Design review of a nanobody against a Sphingomonas TonB C-terminal domain protein

The target is a TonB C-terminal domain-containing protein from Sphingomonas kyeonggiensis, and the sequence used here may be a single domain of it. The site is a patch of strands bearing aliphatic and aromatic side chains, bordered by a short helical stretch and polar loops.

Target sequence: MRWLLPIALLAAPAASVAAVPHRYAVILAVTVDAEGRLVEVKLSKVIDAESGSTDAVDVPVPPQWMDAARAWLAKRDQPHEAKTYFTYAFYDPARPSEVLTGKQ

Starting binder, a 120-residue nanobody: EVQLVESGGGLVQPGGSLRLSCTTSTSISDLFSMGWYRQAPGKQRELVASIISDGSTNYADSMKGRFTISRDNARNTVFLEMNNLTTEDTAVYYCNALQLSRAGIIYTYWGQGTQVTVSS

This is the structural model for those sequences.
């Protein structure tokens, strides 16, 4: 004996909450080899660039932003010394694939 | 050590304008952001405007359209142009800067503040 319940309780697609424009600074740890080739780019810390505080904030940074950050770093001169150094770029959740940087 | 010196505060009538200046002891290119904050008596310090190293700006919602942040990299100076001032804009205004060290440490620096008083 079977009954069919055609209940697709479709969750309405969660209405996308439009990402609120905001400026975060993403601190990156960049590892290079002795020839200056990028070995690794890791997210170290995110801070709220608008707050004036250096306290870390728990804001997820999407993979497409990290991909853009790696591409940006690949175009820069790197030290010719196996090391890890720190730099930064800005992340805006309203523009999640744009890496905002200073000159050079 | 980065030092920040504000100037340009003073007394102004409602509807008036002022321009604040903040001069840094280091090249602005060594700083990843600069900003203006204010603190009125009995209130918490709040962001007014910030400018990052690529020239992008951000404003607190209540300041949009009235205040403009800008910089002159050659003179290591950041400006805040304030227009259509009201008594609610009376506060001490502080310059702020953030710097990332090579070891990954983020330093924050504050100026001493400059008083802005809007009164008839």
């Amino acid at each position: 004996m079977r009954w069919l319940l055609p209940i697709a309780l479709l969750a309405a697609p969660a209405a996308s909450v439009a990402a609120v424009p905001h400026r975060y600074a993403v601190i990156l740890a960049v590892t290079v080899d002795a020839e200056g080739r990028l070995v690794e780019v890791k997210l170290s810390k995110v801070i709220d660039a608008e707050s004036g505080s250096t306290d870390a904030v728990d804001v997820p940074v999407p993979p497409q932003w990290m991909d853009a950050a790696r591409a940006w770093l690949a175009k820069r001169d790197q030290p010719h010394e196996a090391k890890t150094y720190f730099t930064y770029a800005f992340y805006d959740p309203a523009r999640p694939s744009e890496v905002l940087t200073g000159k050079q | 050590e980065v030092q920040l010196v504000e100037s340009g505060g003073g007394l102004v009538q409602p509807g008036g304008s002022l321009r604040l200046s903040c001069t840094t002891s280091t090249s602005i290119s060594d700083l990843f952001s600069m900003g203006w904050y204010r603190q009125a008596p009995g209130k918490q310090r709040e962001l007014v405007a910030s400018i990052i190293s690529d020239g992008s700006t951000n404003y607190a919602d209540s300041m949009k359209g009235r205040f403009t942040i800008s910089r002159d990299n050659a003179r290591n100076t950041v400006f805040l142009e304030m227009n259509n001032l009201t008594t609610e804009d009376t506060a001490v205004y502080y310059c702020n800067a953030l710097q990332l060290s090579r070891a990954g440490i983020i330093y924050t620096y504050w100026g001493q503040g400059t008083q802005v008083t809007v009164s008839s």

All structures and binding effects here are computed, and none is measured. Numbering runs sequentially along each chain and follows no antibody scheme. Target residues are always labelled as such, and all others are the binder's.

At the start, Phe32 in CDR1 lies against target Ala25, Ile47, Tyr88 and Phe90. In CDR2, Ile52 meets target Arg23 and Phe90, Ser53 hydrogen-bonds to target Tyr88, and Asn58 to target Glu50. CDR3 sets Leu100 and Ile106 on the strands, while framework Tyr37 bonds to the backbone of target Glu50 and Gly52. Each candidate is made from, and compared with, the best design so far, called the template.

Candidate 1. The Ile106Met/Thr108Ser variant is predicted to bind about as strongly as the template, which stays in place. In CDR3, Ile106 rests on target Ile27, Ile47 and Thr54, whereas methionine keeps only the threonine. Ser108 gives up an already faint contact. Elsewhere, Phe32 gains target Ala49 and Asn58 loses its hydrogen bond to target Glu50. The contacts do not explain why these losses cost so little.

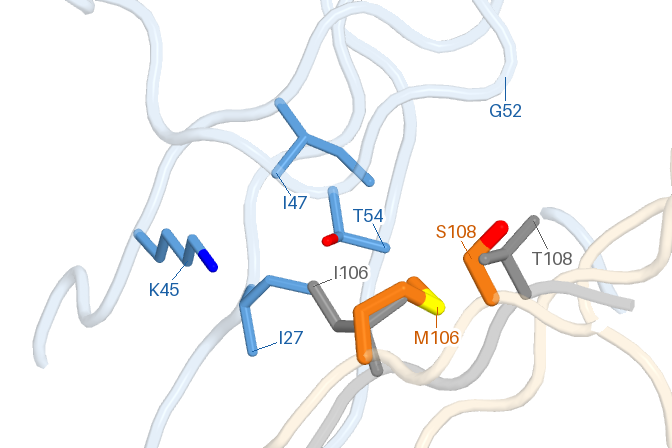
Ile106Met/Thr108Ser near target Ile27, Ile47 and Thr54, with old side chains gray, new ones orange and target residues blue. Throughout, dashed lines are the polar contacts of just the one model drawn; only those that persist from model to model count as bonds in the text.

Candidate 2. Swap in Asp54Gln/Ile106Tyr and the nanobody ends up a weaker predicted binder, so neither swap is kept. In the template, CDR2's Asp54 grazes the loop at target Leu100 to Gly102, and Ile106 sits on target Ile27, Ile47 and Thr54. The variant cannot be placed reliably, leaving its contacts unknown. Tyrosine may be too bulky for that largely aliphatic patch, though its effect is not isolated.

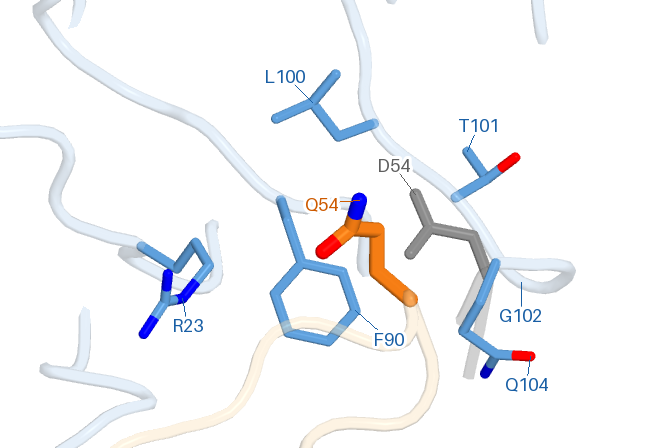
Asp54Gln with target Arg23, Phe90 and the loop around target Thr101.

Candidate 3. Predicted binding with Ser53Asn/Gly104Val worsens sharply, and the template stands. Before the swaps, Ser53 hydrogen-bonds to target Tyr88 and CDR3's Gly104 just reaches target Phe86. No trustworthy complex emerges afterwards. Asparagine could upset the hydrogen bond, or branched valine could strain a loop that relies on glycine's flexibility.

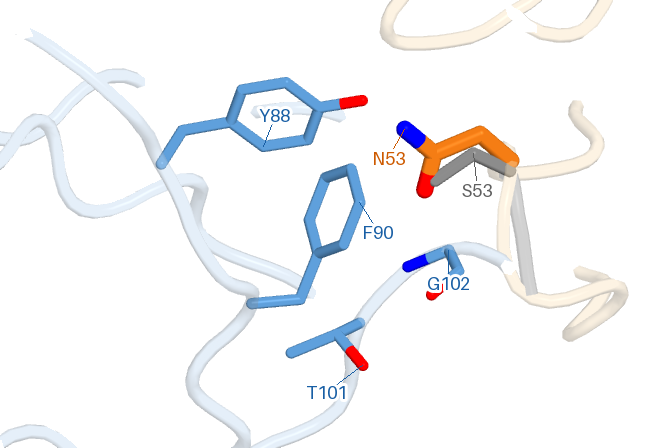
Ser53Asn laid onto the template's pose, beside target Tyr88 and Phe90.

Candidate 4. What Asp54Asn/Gly104Met does to modelled binding is weaken it greatly, and the pair is dropped. Asparagine removes a charge beside the loop around target Thr101, while methionine adds a long side chain where glycine skims target Phe86. The binding geometry is again too uncertain to read. Replacement of Gly104 is common to this large setback and the previous one, which makes it the likelier cause.

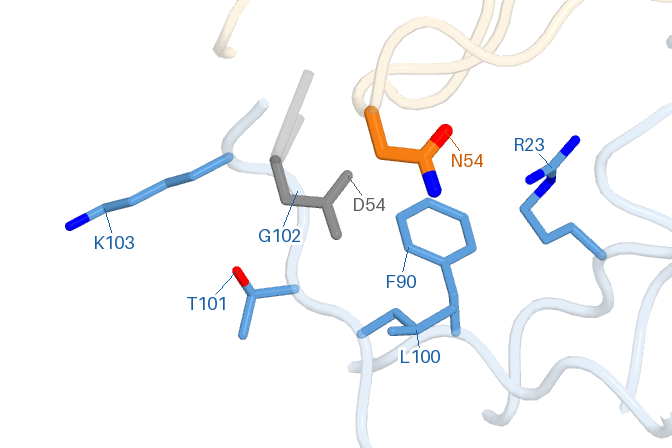
Asp54Asn with target Arg23, Phe90 and Leu100 to Lys103.

Candidate 5. The binder bearing Asn96Leu/Leu98Thr is expected to engage the target less tightly than the template does, and is set aside. In CDR3, Leu98 lies against target Gly52, which Asn96 also brushes. Afterwards, Thr98 only grazes target Thr54 and Leu96 has no lasting partner. Tyr37 loses its hydrogen bond to target Gly52, and Asn58 its bond to target Glu50. These losses may outweigh new packing of Asp54 against target Phe90 and a backbone bond from Arg102 to target Phe86.

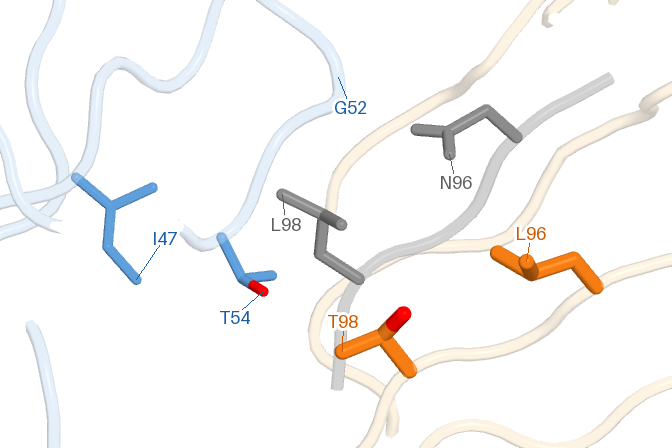
Asn96Leu/Leu98Thr beside target Ile47, Gly52 and Thr54.

Candidate 6. The Ser101Ala/Gly104Met variant is computed to bind far less strongly than the template, which is retained. Both original residues lightly touch target Phe86, and the variant has no dependable placement. Alanine removes only a hydroxyl, so suspicion falls again on the loss of Gly104. Glycine can take up backbone angles and tight spaces that other residues cannot.

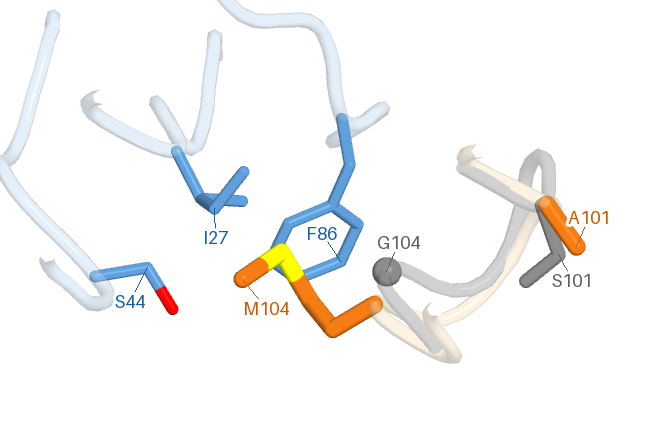
Ser101Ala/Gly104Met laid onto the template's pose, near target Ile27, Ser44 and Phe86.

Candidate 7. Swap in Leu31Phe/Ser56Tyr and the result is a stronger predicted binder, which becomes the template. In CDR2, Ser56 hardly reaches target Arg23, but tyrosine lies against target Arg23 and Glu50 and hydrogen-bonds to the glutamate. In CDR1, Phe31 loses leucine's faint touch on target Tyr88, so the longer reach at 56 is the more plausible source of the gain. Elsewhere, Asp54 meets target Phe90 and Arg102 pairs its backbone with target Phe86, while Tyr37 sheds some packing and Asn58 its hydrogen bond.

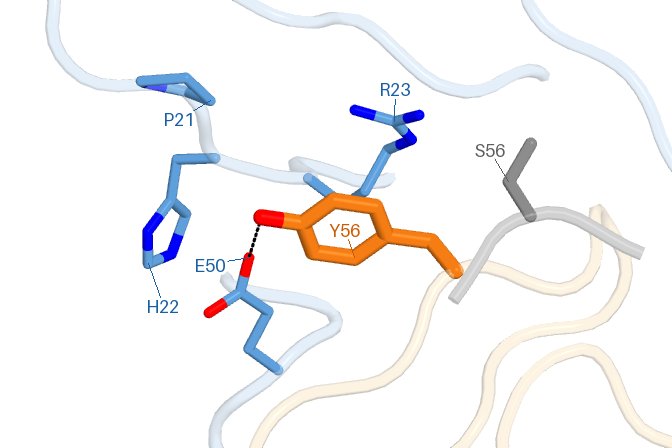
Ser56Tyr with target Pro21, His22, Arg23 and Glu50.

Candidate 8. Computed binding with Asp30Asn/Leu100Ile worsens, and the template is unchanged. Position 30 in CDR1 has no stable target contact in either form. Leu100 spans target Ile27, Phe86, Thr87 and Tyr88, whereas isoleucine keeps just target Ile27 and Tyr88. Since the side chains are the same size, shape probably matters: branching nearer the backbone seems to cover this strand less well.

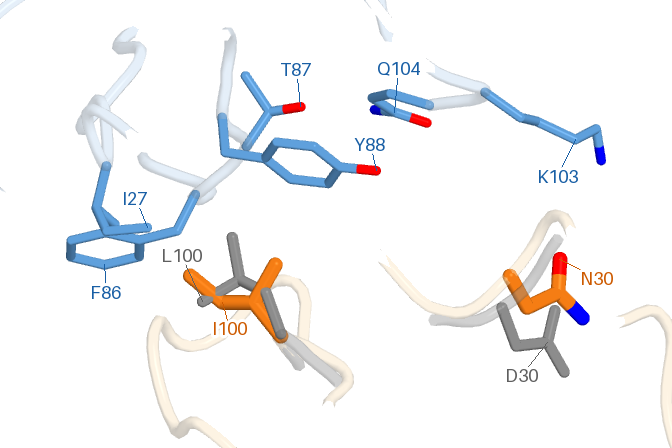
Asp30Asn/Leu100Ile with target Ile27, Phe86, Thr87 and Tyr88.

Candidate 9. What Phe32Ile/Arg102Tyr does to predicted binding is strengthen it, and both swaps enter the template. Ile32 holds target Tyr88 and Phe90 but lets go of target Ala25 and Ile47. In CDR3, Arg102 carries a positive charge close to target Lys83. Tyrosine removes that charge, settles against target Tyr85 and preserves the backbone bond to target Phe86. Ile52 also gains target Glu50, and Asp54 target Arg23. Trading repulsion for aromatic packing is a reasonable explanation, although neither swap is tested alone.

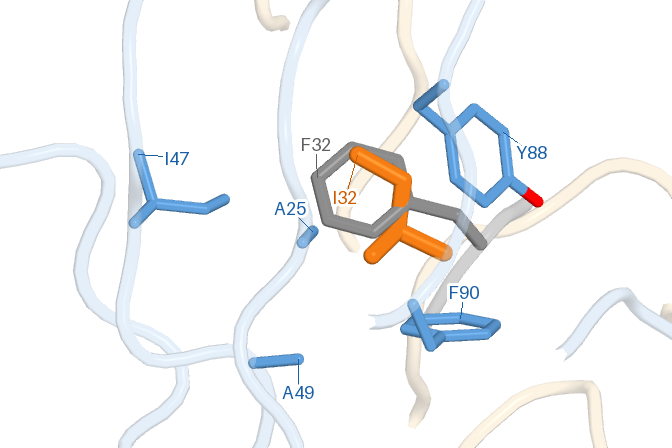
Phe32Ile among target Ala25, Ile47, Tyr88 and Phe90.

Candidate 10. The binder bearing Ser53Val/Thr108Arg is modelled to engage the target about as tightly as the template does, and is not adopted. Valine keeps serine's packing against target Phe90 and adds target Gly102. Arg108 bonds to the backbone of target Gly52, where threonine only skims target Thr54. Ile106 gains target Lys45 while Asp54 loses target Phe90. Positions 53 and 108 both appear to have some latitude.

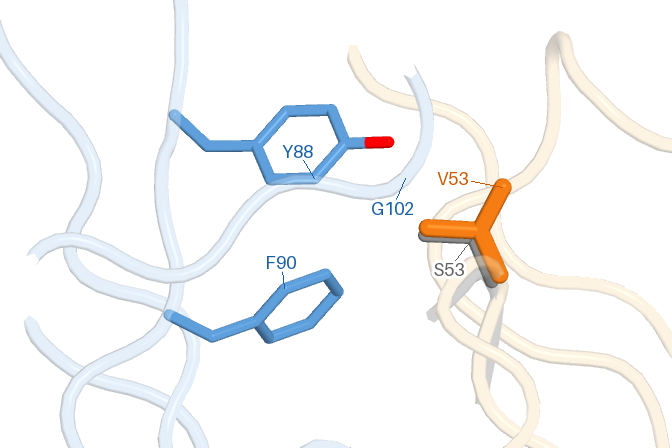
Ser53Val beside target Tyr88, Phe90 and Gly102.

Candidate 11. The Ile32Thr/Tyr102Phe variant is predicted to bind much less strongly than the template, and is discarded. The smaller, more polar Thr32 keeps target Tyr88 but loses target Phe90. Phe102 still meets target Tyr85, yet its backbone bond to target Phe86 disappears. That bond does not use tyrosine's hydroxyl, so its loss suggests a shift of the loop or the whole binder. Asp54 also leaves target Arg23, and added packing by Tyr37 and Ile106 evidently fails to compensate.

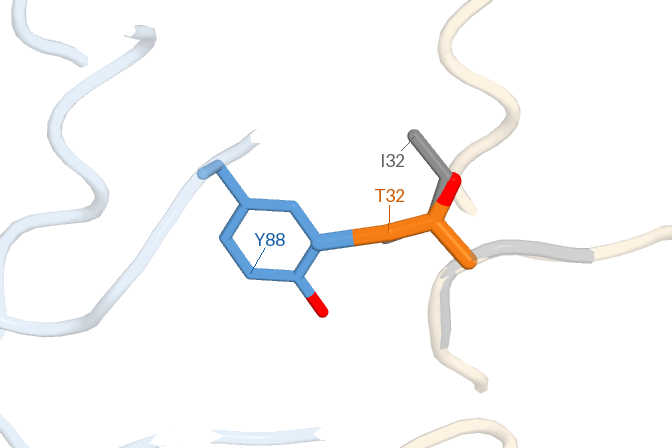
Ile32Thr beside target Tyr88, with the old binder laid onto the new pose.

Candidate 12. Swap in Tyr56Leu/Ser101Tyr and the nanobody is expected to end up a weaker binder, so the template remains. There, Tyr56 lies against target Arg23 and Glu50 and bonds to the backbone of target Pro21. Leucine keeps only the arginine contact, and Asp54 loses its own contact with that residue. Tyr101 gives up serine's light touch on target Phe86, while neighbouring Tyr102 loses both target Tyr85 and its backbone bond to target Phe86. The bulky ring at 101 may be displacing CDR3.

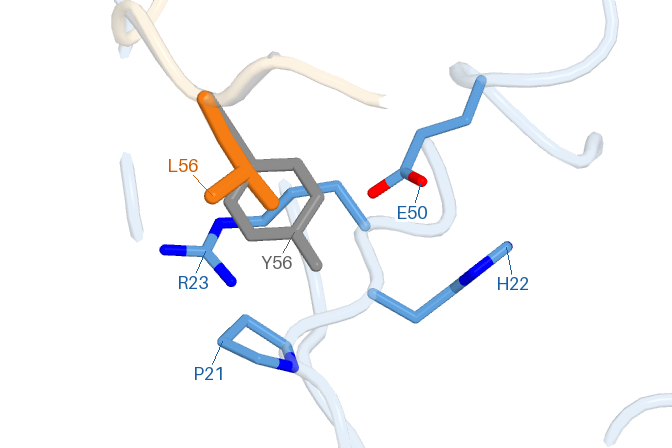
Tyr56Leu with target Pro21, His22, Arg23 and Glu50.

Candidate 13. Predicted binding with Tyr56Leu/Thr108Asn holds, leaving the template as it is. Leu56 again retains only target Arg23, and Ile52 and Asp54 lose some packing. Asn108, however, bonds to the backbone of target Gly52 and sits more firmly on target Thr54. Hydrogen bonds also appear from the Phe31 backbone to target Tyr88 and from Asn58 to target Glu50. The comparison points to Ser101Tyr as the liability in candidate 12, although the new bonds here could be masking a cost of leucine.

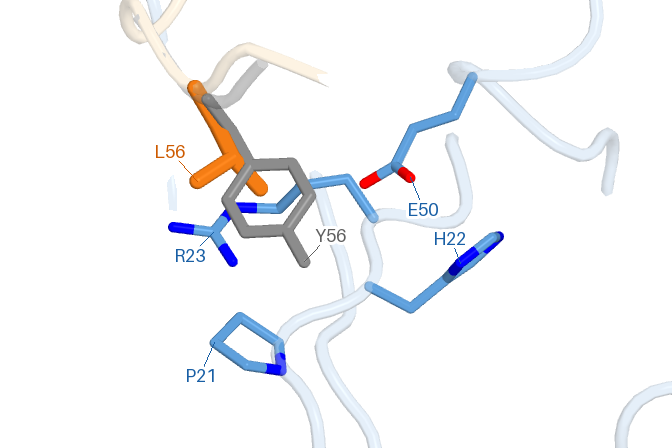
Tyr56Leu near target Pro21 to Arg23 and target Glu50.

Candidate 14. What Leu100Lys/Tyr102His does to computed binding is weaken it, and neither swap is carried forward. Lysine preserves leucine's packing partners and adds a hydrogen bond to the backbone of target Phe86. His102 loses target Tyr85 and the backbone pairing, merely brushing target Phe86. That loss, or the cost of placing a charge on a hydrophobic surface, could explain the decline despite added contacts from Asn58 and Thr108.

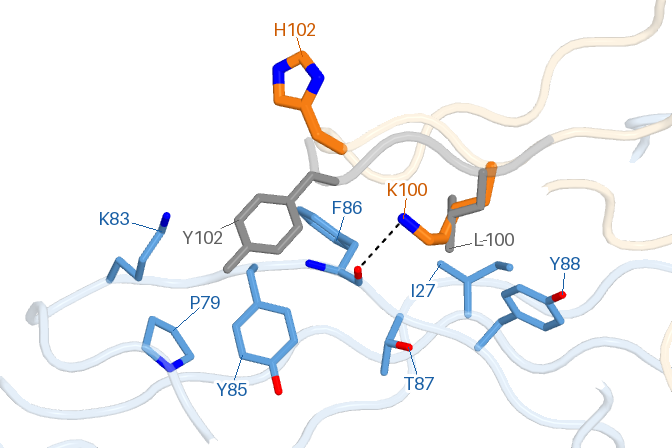
Leu100Lys/Tyr102His with target Ile27, Lys83 and Tyr85 to Tyr88.

Candidate 15. The binder bearing Gly104Ser/Ile106Tyr is predicted to engage the target far less tightly than the template does, and is rejected. Ser104 makes fuller contact with target Phe86 than glycine, and Tyr106 exchanges target Ile47 for target Lys45. Tyr102 comes off target Tyr85, and Ser50 and Tyr56 lose contacts with target Glu50 as Tyr37 and Asn58 gain them. Even a small side chain at 104 may disturb the loop, but Ile106Tyr also features in candidate 2 and could share the blame.

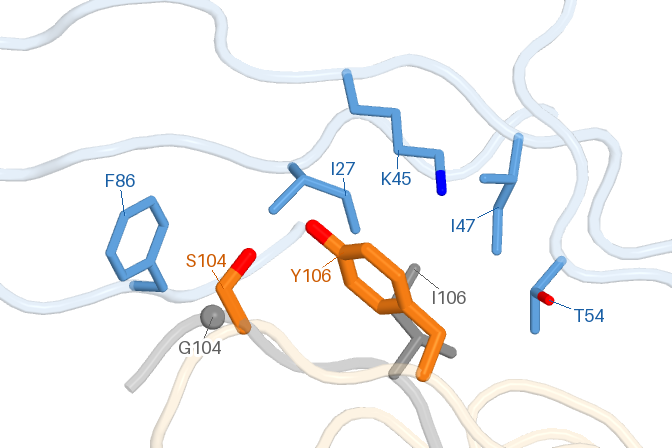
Gly104Ser/Ile106Tyr with target Ile27, Lys45, Ile47, Thr54 and Phe86.

Candidate 16. The Tyr56Arg/Ile106Leu variant is computed to bind more strongly than the template, and replaces it. Arg56 gives up the bond to target Pro21 and forms a salt bridge with target Glu50, while still lying against the like-charged target Arg23. Leu106 keeps target Ile47 and Thr54 and trades target Ile27 for target Lys45. Ile52 and Asp54 lose some packing. The salt bridge may outweigh the nearby repulsion, or leucine may fit its patch better, and the paired swap cannot separate these readings.

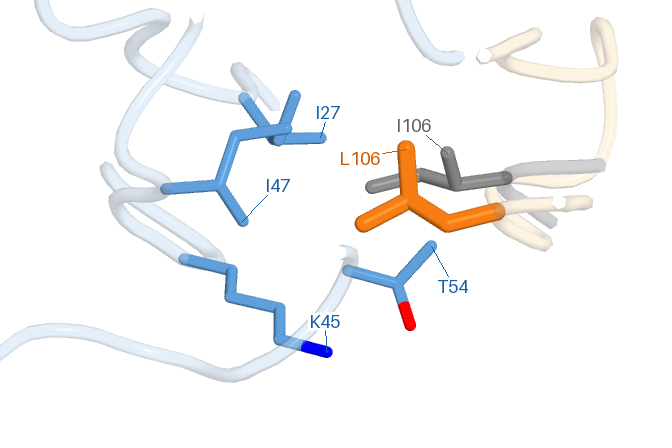
Ile106Leu among target Ile27, Lys45, Ile47 and Thr54.

Candidate 17. Swap in Ile52Phe/Arg56Tyr and the nanobody is predicted to bind much like the template, which is kept. Phe52 retains target Arg23, Ala49 and Phe90 and adds target Glu50. Tyr56 stays on target Arg23, with both the salt bridge and the like-charge pairing gone. Asn58 and Thr108 gain hydrogen bonds as Ser50 loses its own. These changes may cancel out, or arginine may have little advantage over tyrosine here.

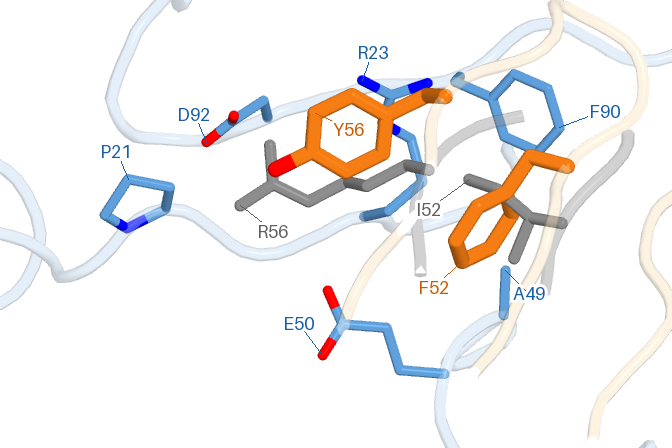
Ile52Phe/Arg56Tyr with target Arg23, Ala49, Glu50 and Phe90.

Candidate 18. Modelled binding with Leu98Ile/Ala103Ser holds, and the swaps are not taken up. In the template, Leu98 only skims target Ile47 and the loop from target Gly52 to Thr54, and isoleucine settles more closely on that loop. Position 103, also in CDR3, grazes target Phe86 as either alanine or serine. Closer packing on this small, polar loop seems to add little.

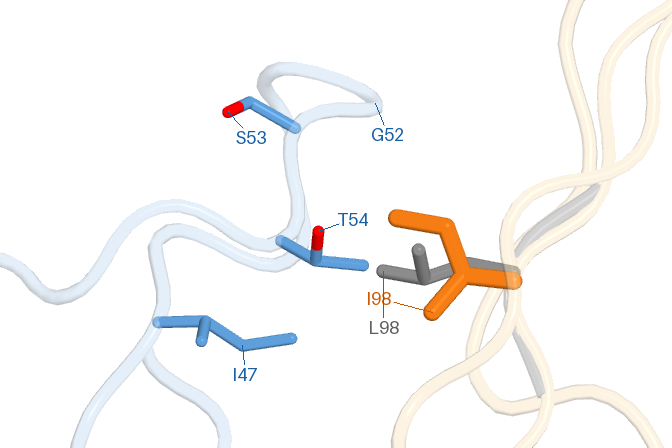
Leu98Ile beside target Ile47, Gly52, Ser53 and Thr54.

Candidate 19. What Ile32Met/Tyr102Trp does to predicted binding is weaken it, so the template stands. Met32 keeps target Tyr88 and reaches target Ile47 but loses target Phe90. Trp102 preserves both the packing against target Tyr85 and the backbone bond to target Phe86. As in candidate 11, a decline accompanies position 32 leaving target Phe90, which suggests that this contact matters. A cost from the larger ring at 102 remains possible.

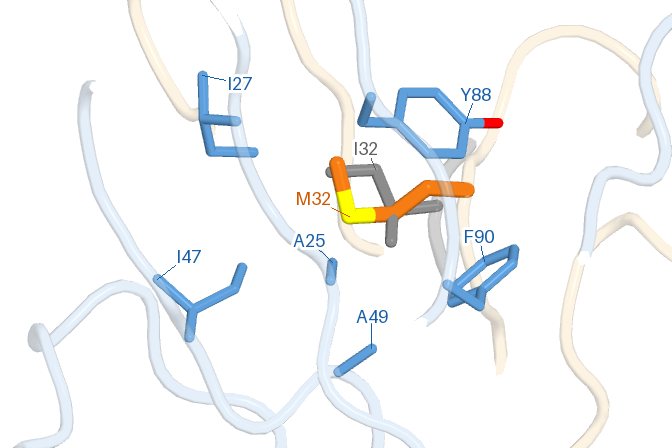
Ile32Met with target Ala25, Ile47, Tyr88 and Phe90.

The best design overall is candidate 16, which carries Leu31Phe/Phe32Ile/Ser56Arg/Arg102Tyr/Ile106Leu relative to the start. It is predicted to bind far better than the starting nanobody, and its interface is modelled with confidence.

Final sequence: EVQLVESGGGLVQPGGSLRLSCTTSTSISDFISMGWYRQAPGKQRELVASIISDGRTNYADSMKGRFTISRDNARNTVFLEMNNLTTEDTAVYYCNALQLSYAGILYTYWGQGTQVTVSS

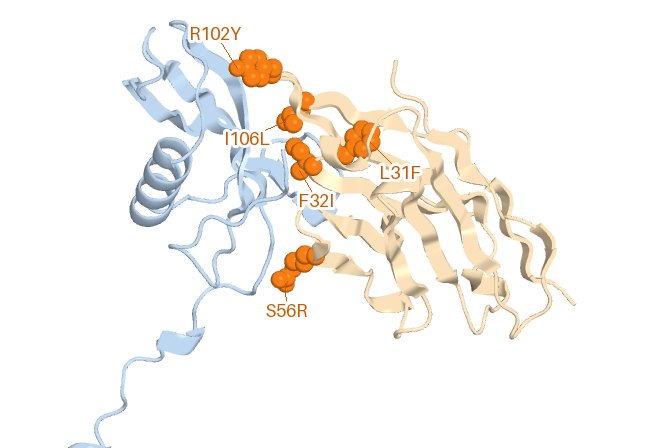
The whole final complex, with the target pale blue, the binder pale orange and side chains that differ from the start as orange spheres.

On the target's strands, the predictions favor medium-sized aliphatic side chains: Ile32 against target Tyr88 and Phe90, Leu100 across target Ile27 and Phe86 to Tyr88, and Leu106 on target Lys45, Ile47 and Thr54. Alongside them, they favor tyrosine at 102, with its ring on target Tyr85 and its backbone paired with target Phe86.

At the charged rim, they favor a long side chain capable of polar bonds at 56, either arginine or tyrosine, near target Arg23 and Glu50. In the final model, Ile52 packs between target Arg23, Ala49 and Phe90, and Asp54 forms a salt bridge with target Arg23. Ser53 hydrogen-bonds to target Tyr88, while Tyr37 and Ser50 bond to the backbone of the target's short helix.

Above all, the predictions favor keeping Gly104, since every candidate that replaces it falls far behind. They also lean against tyrosine at 101 or 106, isoleucine at 100, a positive charge beside target Lys83, and swaps at 32 that give up target Phe90. Position 108 accepts varied polar residues without evident benefit. Because every swap comes paired with another, each of these single-position preferences remains an inference.